The target was a bacterial ankyrin repeat domain-containing protein, or possibly one domain of it. Its site combined helices, strands and loops, and offered aromatic and aliphatic side chains alongside a few charged ones.

Target sequence: MSESLNAELVKDFVYHAHADLEKIKELLEKDPGLLNASWNWGNGDWETALGAAAHMGKRDIALFLLEKGARIDIFAAAMLGKLEIVKAIIEDDPEKIHIGPHTIPLIAHAKAGGEESLQVVRFLETFQR

Starting minibinder, 67 residues: RRITIRIEAENPEEAMPQMSRLKMRILLASDALLARMEMTMTPNPDGTVDMRARMEFSDGTVYELVA

A model of the two together, with the target as the first chain:
Amino acid sequence: MSESLNAELVKDFVYHAHADLEKIKELLEKDPGLLNASWNWGNGDWETALGAAAHMGKRDIALFLLEKGARIDIFAAAMLGKLEIVKAIIEDDPEKIHIGPHTIPLIAHAKAGGEESLQVVRFLETFQR
Amino acid sequence: RRITIRIEAENPEEAMPQMSRLKMRILLASDALLARMEMTMTPNPDGTVDMRARMEFSDGTVYELVA
């Protein structure tokens, strides 16, 4: 019997990753395959749960997802204040433009992390002006 | 200070990107540090969703985004 991800569950998972850790825990128990799934909000605006948590500054949700094995990306690293990860990725290809879900630029993710991510904000400001 | 901004959207698929882009514009425009951000999403019986986000900044400014 072949199983595929339920689109409504993927939508719910990504939707609640913006705000509701307890719902995220509930949904992931129901279907562990949701962990790295992407939802298309329309016109190619793809977002994972970790991506949602990152631009919303939801440190508790982001850390939970990473603990469960979600794949970290530059946006979550920026929100979490992981300067060395952000630097390494930027320096590997400095010409690349990093735009996240909803067309949110990388520096906005860093700002969403608050004081703990201030060093990432300052680093990124050197690239934008 | 408190600033309320209302967003018109017909469904969650339309509301979420718009809410998130507005949040981004506020973050990029502010000189203060973000101290706290919260969002609530409440389904209504008619199939719509009430979305509200609250952003508190270190200078005391509070934004409330409502969709």

The binder laid its first helix across the site, from target Tyr15 and Trp41, past His102, to Lys111 and Ala112. The following loop lay near target Glu115, and methionines on the second and third strands met target Tyr15, Ala19 and Met56. All structures, and all judgments of whether a mutation helped, hurt or made no difference, were computed rather than measured. Each design was made from the best one so far, the incumbent, and compared with it.

## Design 1: position 39

Upon mutation of Met39 to Leu, the complex was predicted to form about as readily. Both side chains reached from the second strand to target Ala19 and Met56, so one medium-sized hydrophobic residue apparently stood in for another. The starting design remained the incumbent.

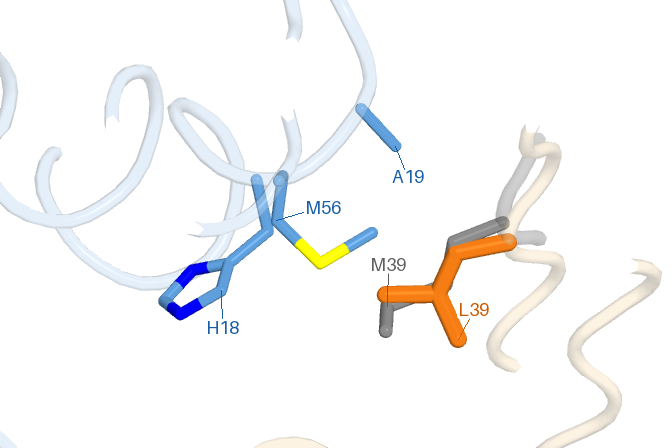
Met39 to Leu, with the old side chain in gray, the new in orange, and target His18, Ala19 and Met56 in blue. Only one of the repeated predictions is pictured each time, with dashes for its possible hydrogen bonds; a bond that most other predictions lack is treated as absent in the text.

## Design 2: positions 33, 34 and 37

Predicted binding, given Leu33 to Lys, Leu34 to Lys and Met37 to Gln, dropped. The original residues had rested against target Glu115, Ala112 and Met56, respectively, and the variant could not be placed reliably. Making three hydrophobic contacts polar plausibly cost packing, though no single mutation could be blamed. None was kept.

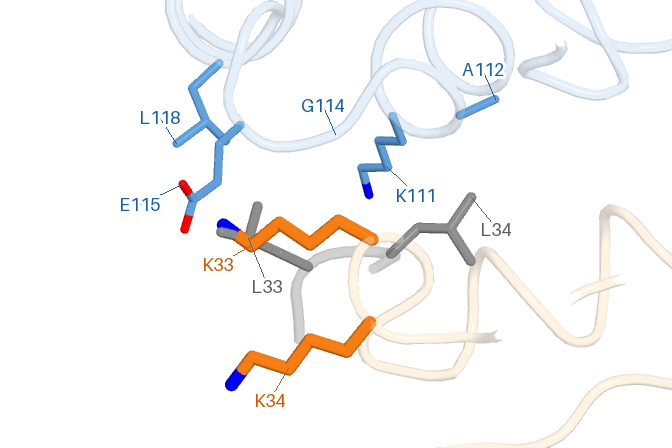
Leu33 to Lys and Leu34 to Lys, near target Ala112, Glu115 and Leu118.

## Design 3: positions 16 and 17

Met16 to Trp with Pro17 to Ile gave what was predicted to be a far worse binder, and the pair was discarded. In the incumbent's helix, Met16 lay among target Tyr15, His18 and Trp41, while Pro17 touched target Trp41 and His102. Tryptophan might have crowded those rings, but there was no trustworthy pose to show it.

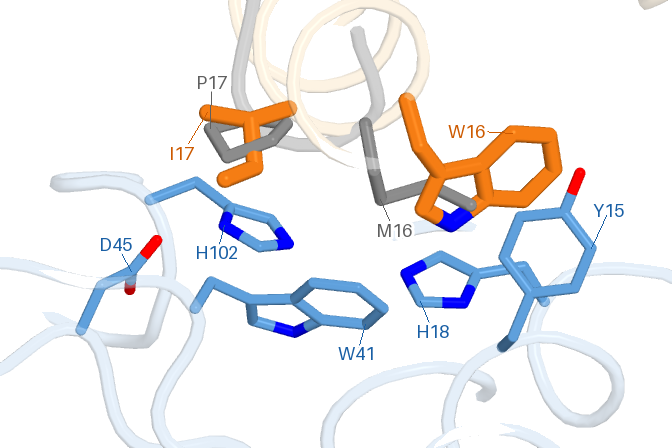
Met16 to Trp and Pro17 to Ile, with target Tyr15, His18, Trp41 and His102.

## Design 4: positions 21 and 34

Given Arg21 to His and Leu34 to Trp, the model expected diminished binding, so the incumbent stood. Arg21 in the helix had leaned on target His102, and Leu34 in the loop on target Ala112. With the variant's placement uncertain, either the shorter reach of histidine or the bulk of tryptophan could have been responsible.

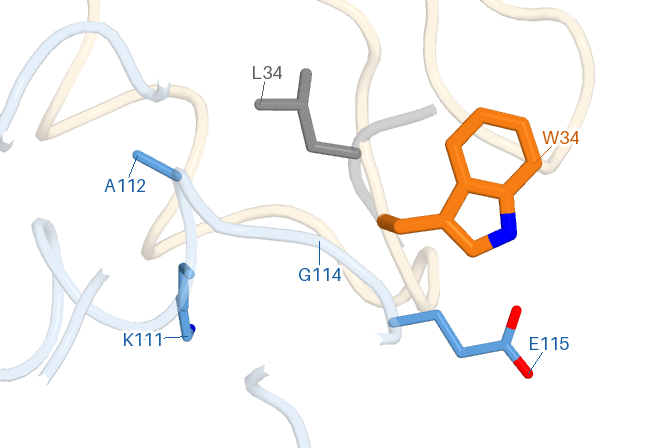
Leu34 to Trp, laid onto the earlier design's pose, near target Lys111, Ala112 and Glu115.

## Design 5: position 27

Upon mutation of Leu27 to Ala, the complex was predicted to form far less readily. This helix leucine had packed against target Lys111 and Ala112, with its backbone hydrogen-bonded to that lysine. The variant had no dependable pose. Since alanine retains the same backbone groups, the loss pointed to the side chain, whose packing probably seated the helix. Leu27 stayed.

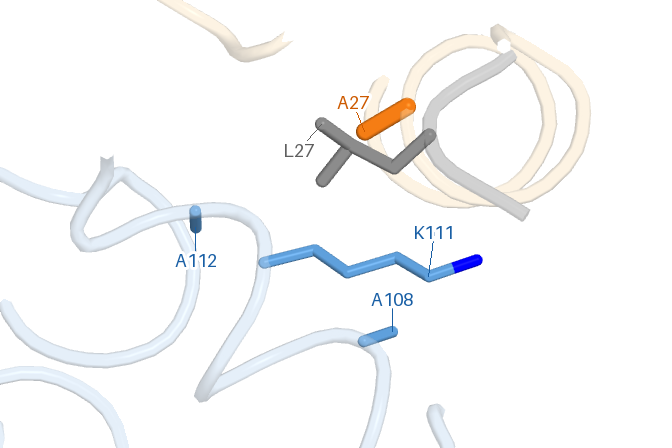
Leu27 to Ala, facing target Ala108, Lys111 and Ala112.

## Design 6: positions 12, 33 and 49

With Pro12 to Asp, Leu33 to Thr and Val49 to Thr, predicted binding rose. Asp12 kept proline's contact with target Tyr15, and Thr49 on the third strand, like valine, only grazed that ring. In the loop, Thr33 retained target Glu115 and added Gly114 and Leu118. That was the visible change, but not necessarily the cause. All three mutations entered the new incumbent.

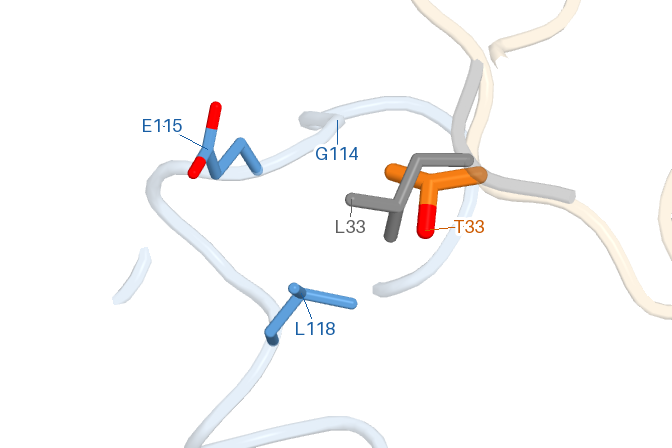
Leu33 to Thr, beside target Gly114, Glu115 and Leu118.

## Design 7: position 17

Pro17 to Ile alone produced a far better predicted binder, which became the incumbent. Isoleucine touched the same target residues, Trp41 and His102. Nearby, binder Arg21 gained a hydrogen bond to the backbone of target His102, while Met16 lost contact with target Trp41 and Ser20 with target His102.

Proline lacks the amide hydrogen that a regular helix needs, so replacing it may have let the helix settle while keeping a hydrophobic contact. The result also implicated Trp16 in design 3, although the background differed.

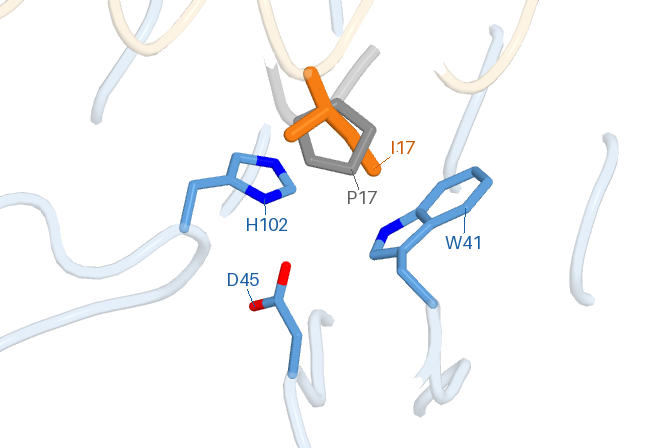
Pro17 to Ile, with target Trp41, Asp45 and His102.

## Design 8: positions 20, 27 and 28

Given Ser20 to Phe, Leu27 to Arg and Leu28 to Gly, much weaker binding was expected, and none was retained. Ser20 had only skimmed the target, whereas Leu27 had covered target Lys111 and Ala112, and Leu28 target Ala108. No reliable pose emerged. Losing both helix leucines was a likely cause, though a bulky phenylalanine could have contributed.

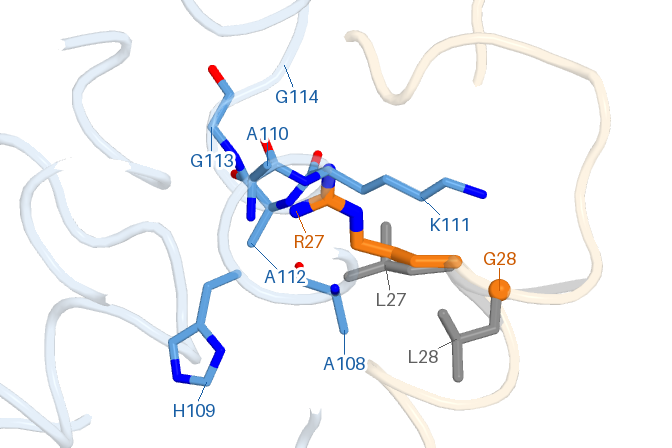
Leu27 to Arg and Leu28 to Gly, laid onto the earlier design's pose, near target Ala108, Lys111 and Ala112.

## Design 9: positions 16 and 28

After Met16 to Ile and Leu28 to Phe, the modelled complex formed far less readily, leaving the incumbent in place. Met16 had contacted target Tyr15 and His18, and Leu28 target Ala108. The new contacts could not be established, but both replacements were hydrophobic, suggesting that shape mattered at one or both helix positions.

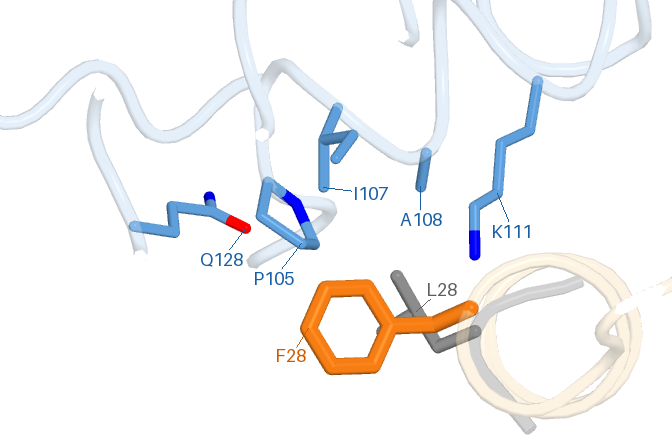
Leu28 to Phe, with target Pro105, Ile107, Ala108 and Lys111.

## Design 10: position 34

Computed binding, given Leu34 to Ala, fell sharply. Leucine had reached from the loop to target Ala112, whereas alanine merely brushed target Gly114 and Glu115. Contacts gained elsewhere, including binder Met37 against target Ala112, did not compensate. The leucine appeared to anchor the loop, and it was retained.

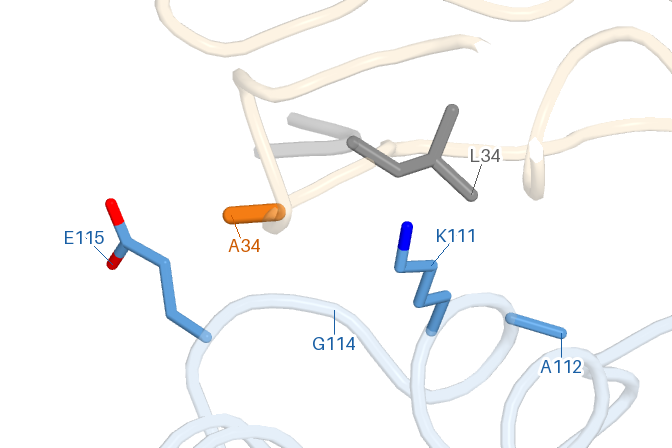
Leu34 to Ala, near target Ala112, Gly114 and Glu115.

## Design 11: positions 27 and 28

Leu27 to Met with Leu28 to Glu made a much poorer predicted binder and was set aside. Met27 still lay against target Lys111 and Ala112, but its backbone hydrogen bond was gone. Glu28 gave up target Ala108 and scarcely reached Pro105 and Lys111. A carboxylate probably suited this largely nonpolar patch poorly, though the two effects were not separated.

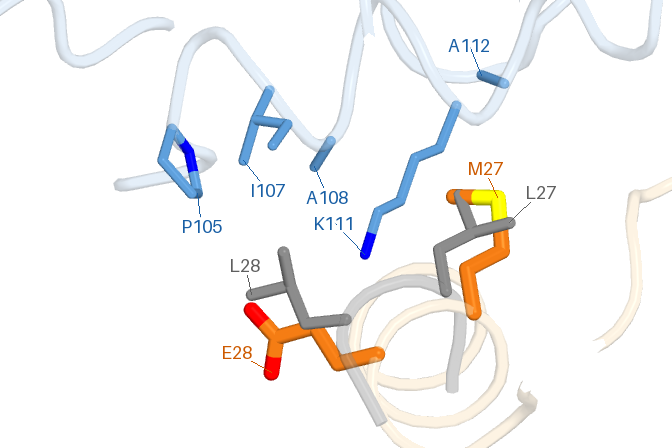
Leu27 to Met and Leu28 to Glu, with target Pro105, Ala108, Lys111 and Ala112.

## Design 12: positions 13, 28 and 51

Given Glu13 to Asp, Leu28 to Ala and Met51 to Leu, the model expected greatly diminished binding. In the helix, Asp13 preserved the salt bridge to target Lys11, while Ala28 traded packing on target Ala108 for a backbone hydrogen bond to Lys111. On the third strand, Leu51 hardly reached target Tyr15, which methionine had packed against. Binder Ile17 also lost target His102. These packing losses may have added up, and the incumbent stood.

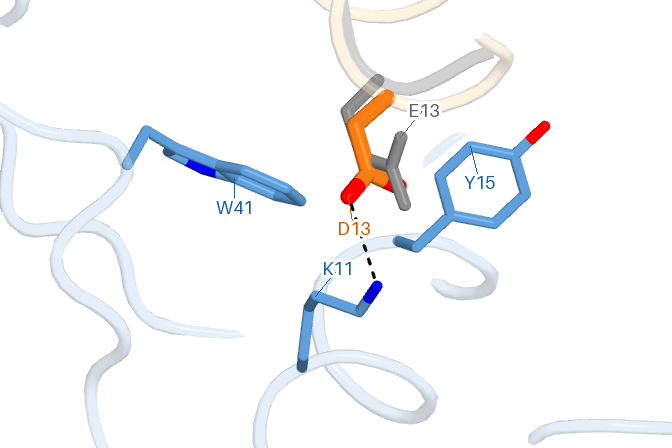
Glu13 to Asp, beside target Lys11, Tyr15 and Trp41.

## Design 13: position 33

Upon reverting Thr33 to Leu, the complex was predicted to form about as readily. Either loop residue contacted target Gly114 and Glu115. This suggested that the gain in design 6 owed more to Asp12 or Thr49, though their contacts did not explain why. Thr33 stayed in the incumbent.

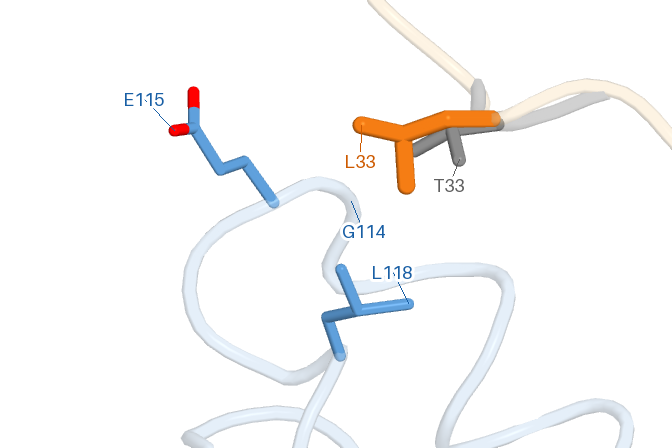
Thr33 to Leu, with target Gly114, Glu115 and Leu118.

## Design 14: position 23

With Lys23 to Phe, predicted binding increased. In the incumbent, this helix lysine had packed only against target Met56. Phenylalanine spanned target His55, Met56 and Ala112, and binder Glu13 also gained packing against target Lys11. An uncharged ring probably covered this mostly nonpolar surface better than a flexible, charged chain. Phe23 was carried forward.

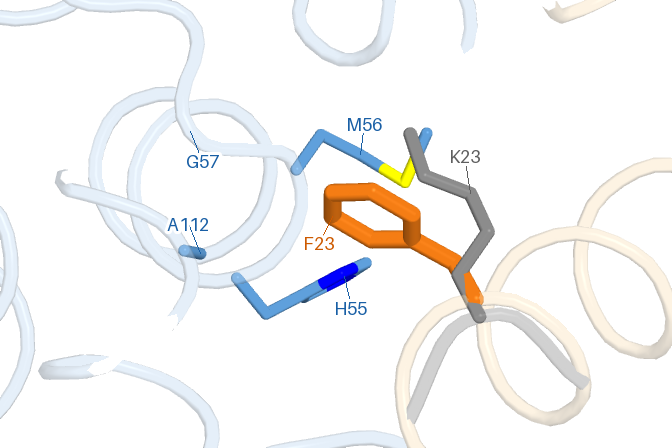
Lys23 to Phe, facing target His55, Met56 and Ala112.

## Design 15: positions 24 and 39

Met24 to Ala with Met39 to Tyr yielded a better predicted binder and a new incumbent. In the helix, Ala24 kept target Ile104 but released Pro105 and Ala108, and binder Leu28 picked up that proline. On the strand, Tyr39 extended methionine's contact with target Ala19 to His18 and Met56. The broader ring offered a plausible explanation, but neither mutation was tested alone.

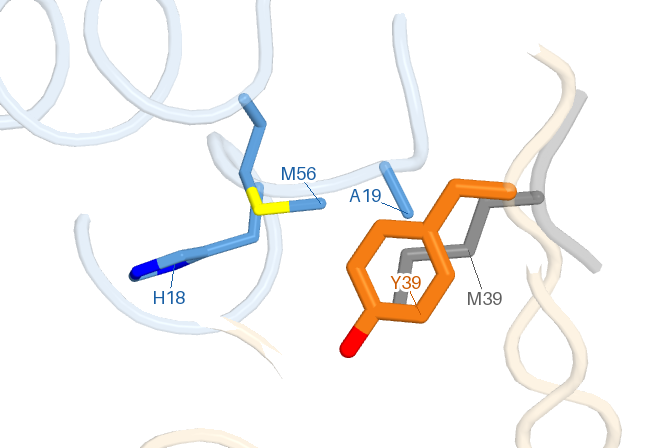
Met39 to Tyr, beside target His18, Ala19 and Met56.

## Design 16: positions 23 and 27

Given Phe23 to Lys and Leu27 to Val, weaker binding was expected, and neither was kept. Lys23 hydrogen-bonded to the backbone of target His55 and retained Met56, but lost Ala112. Val27 shifted from target Ala112 to Ala108, still touching Lys111 without the backbone hydrogen bond. Both helix positions had thus let go of target Ala112, which may explain the decline.

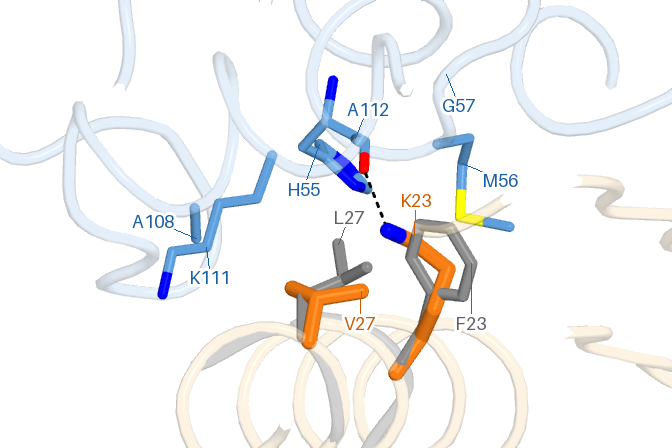
Phe23 to Lys and Leu27 to Val, with target His55, Met56, Lys111 and Ala112.

## Design 17: positions 34 and 41

After Leu34 to Ser and Met41 to Leu, the modelled complex formed much less readily. Leu41 preserved the strand's contacts with target Tyr15 and Ala19. Ser34, however, lost target Ala112, and its neighbour Thr33 came away from target Gly114 and Glu115. The resemblance to design 10 made the loop mutation the likelier cause. The incumbent was unchanged.

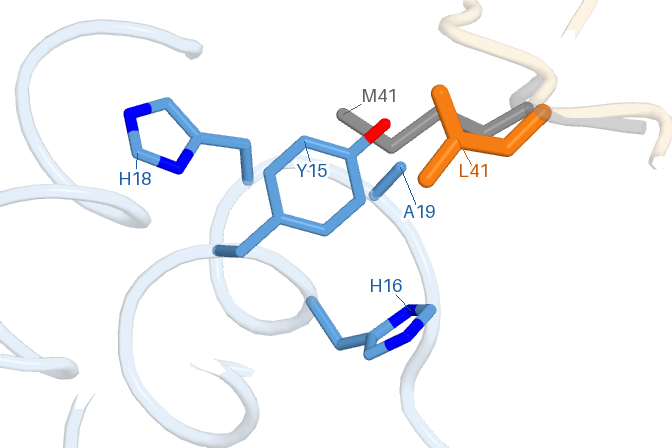
Met41 to Leu, near target Tyr15, His16, His18 and Ala19.

## Design 18: positions 12 and 28

Predicted binding, given Asp12 to Ile and Leu28 to Trp, declined, and both were dropped. Ile12 still touched target Tyr15. Trp28 lost leucine's packing on target Pro105 and Ala108, although its backbone and that of binder Ser30 gained hydrogen bonds to target Lys111. Binder Phe23 and Met37 also lost contacts, hinting that the large ring displaced the binder.

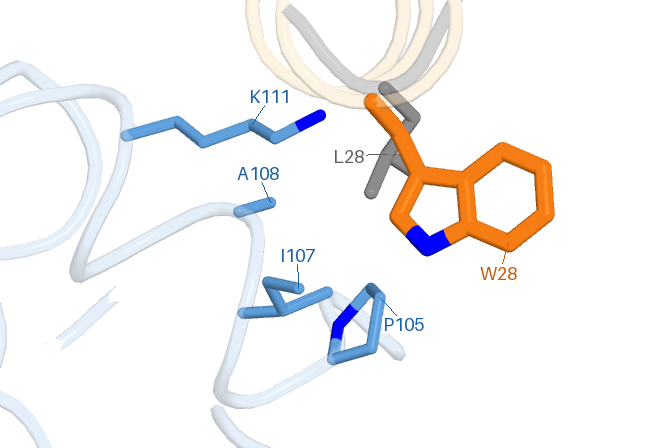
Leu28 to Trp, with target Pro105, Ala108 and Lys111.

## Design 19: positions 37 and 39

Met37 to Lys with Tyr39 to Met was predicted to be roughly neutral. Lys37 left target Met56 for Gly57 and hydrogen-bonded to the backbone of target Ala112, which binder Phe23 no longer touched. Met39 kept target Ala19 and Met56 and exchanged His18 for Lys58. Gains and losses along the strand may have cancelled, and the incumbent stayed.

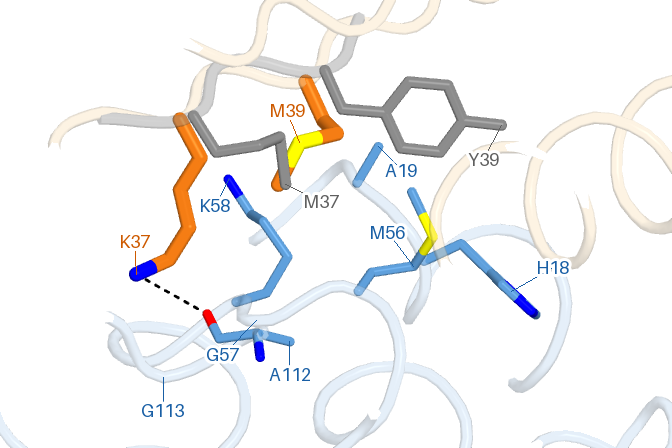
Tyr39 to Met and Met37 to Lys, with target Ala19, Met56, Gly57 and Ala112.

## The resulting binder

Design 15 was the best overall, with far better predicted binding than the start and a confidently modelled interface. It carried Pro12 to Asp, Pro17 to Ile, Lys23 to Phe, Met24 to Ala, Leu33 to Thr, Met39 to Tyr and Val49 to Thr.

Final sequence: RRITIRIEAENDEEAMIQMSRLFARILLASDATLARMEYTMTPNPDGTTDMRARMEFSDGTVYELVA

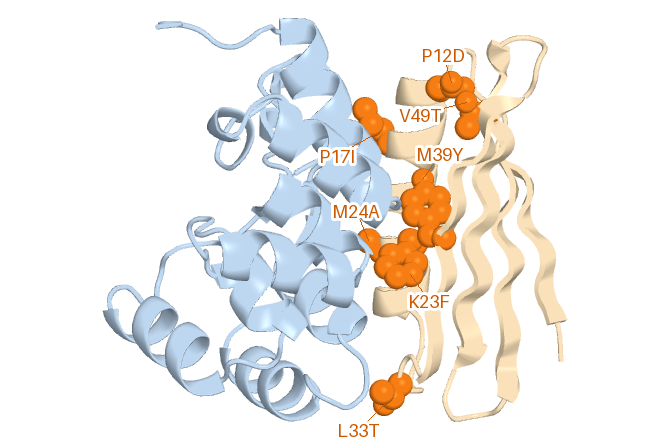
The whole final complex, with the target pale blue, the binder pale orange and side chains that differ from the start as orange spheres.

The predictions favored a largely hydrophobic helix face supported by the loop and strands. The clearest evidence, from single mutations, was for binder Ile17 rather than proline against target Trp41 and His102, an aromatic Phe23 over target Met56 and Ala112, and full-length Leu27 and Leu34 around that same alanine.

Combined mutations more tentatively favored keeping the binder's flexible Met16 among the target's aromatic rings and Leu28 against target Pro105 and Ala108. Binder Glu13 supplied a salt bridge to target Lys11, while Met41 and Met51 packed against target Tyr15. There was more freedom at binder position 33, which took threonine or leucine, and at 39, which took methionine, leucine or tyrosine.

The changes to avoid were those to binder Leu27, Leu28 and Leu34. Every design that shortened, enlarged or charged one of them was predicted to bind worse, even when new hydrogen bonds appeared.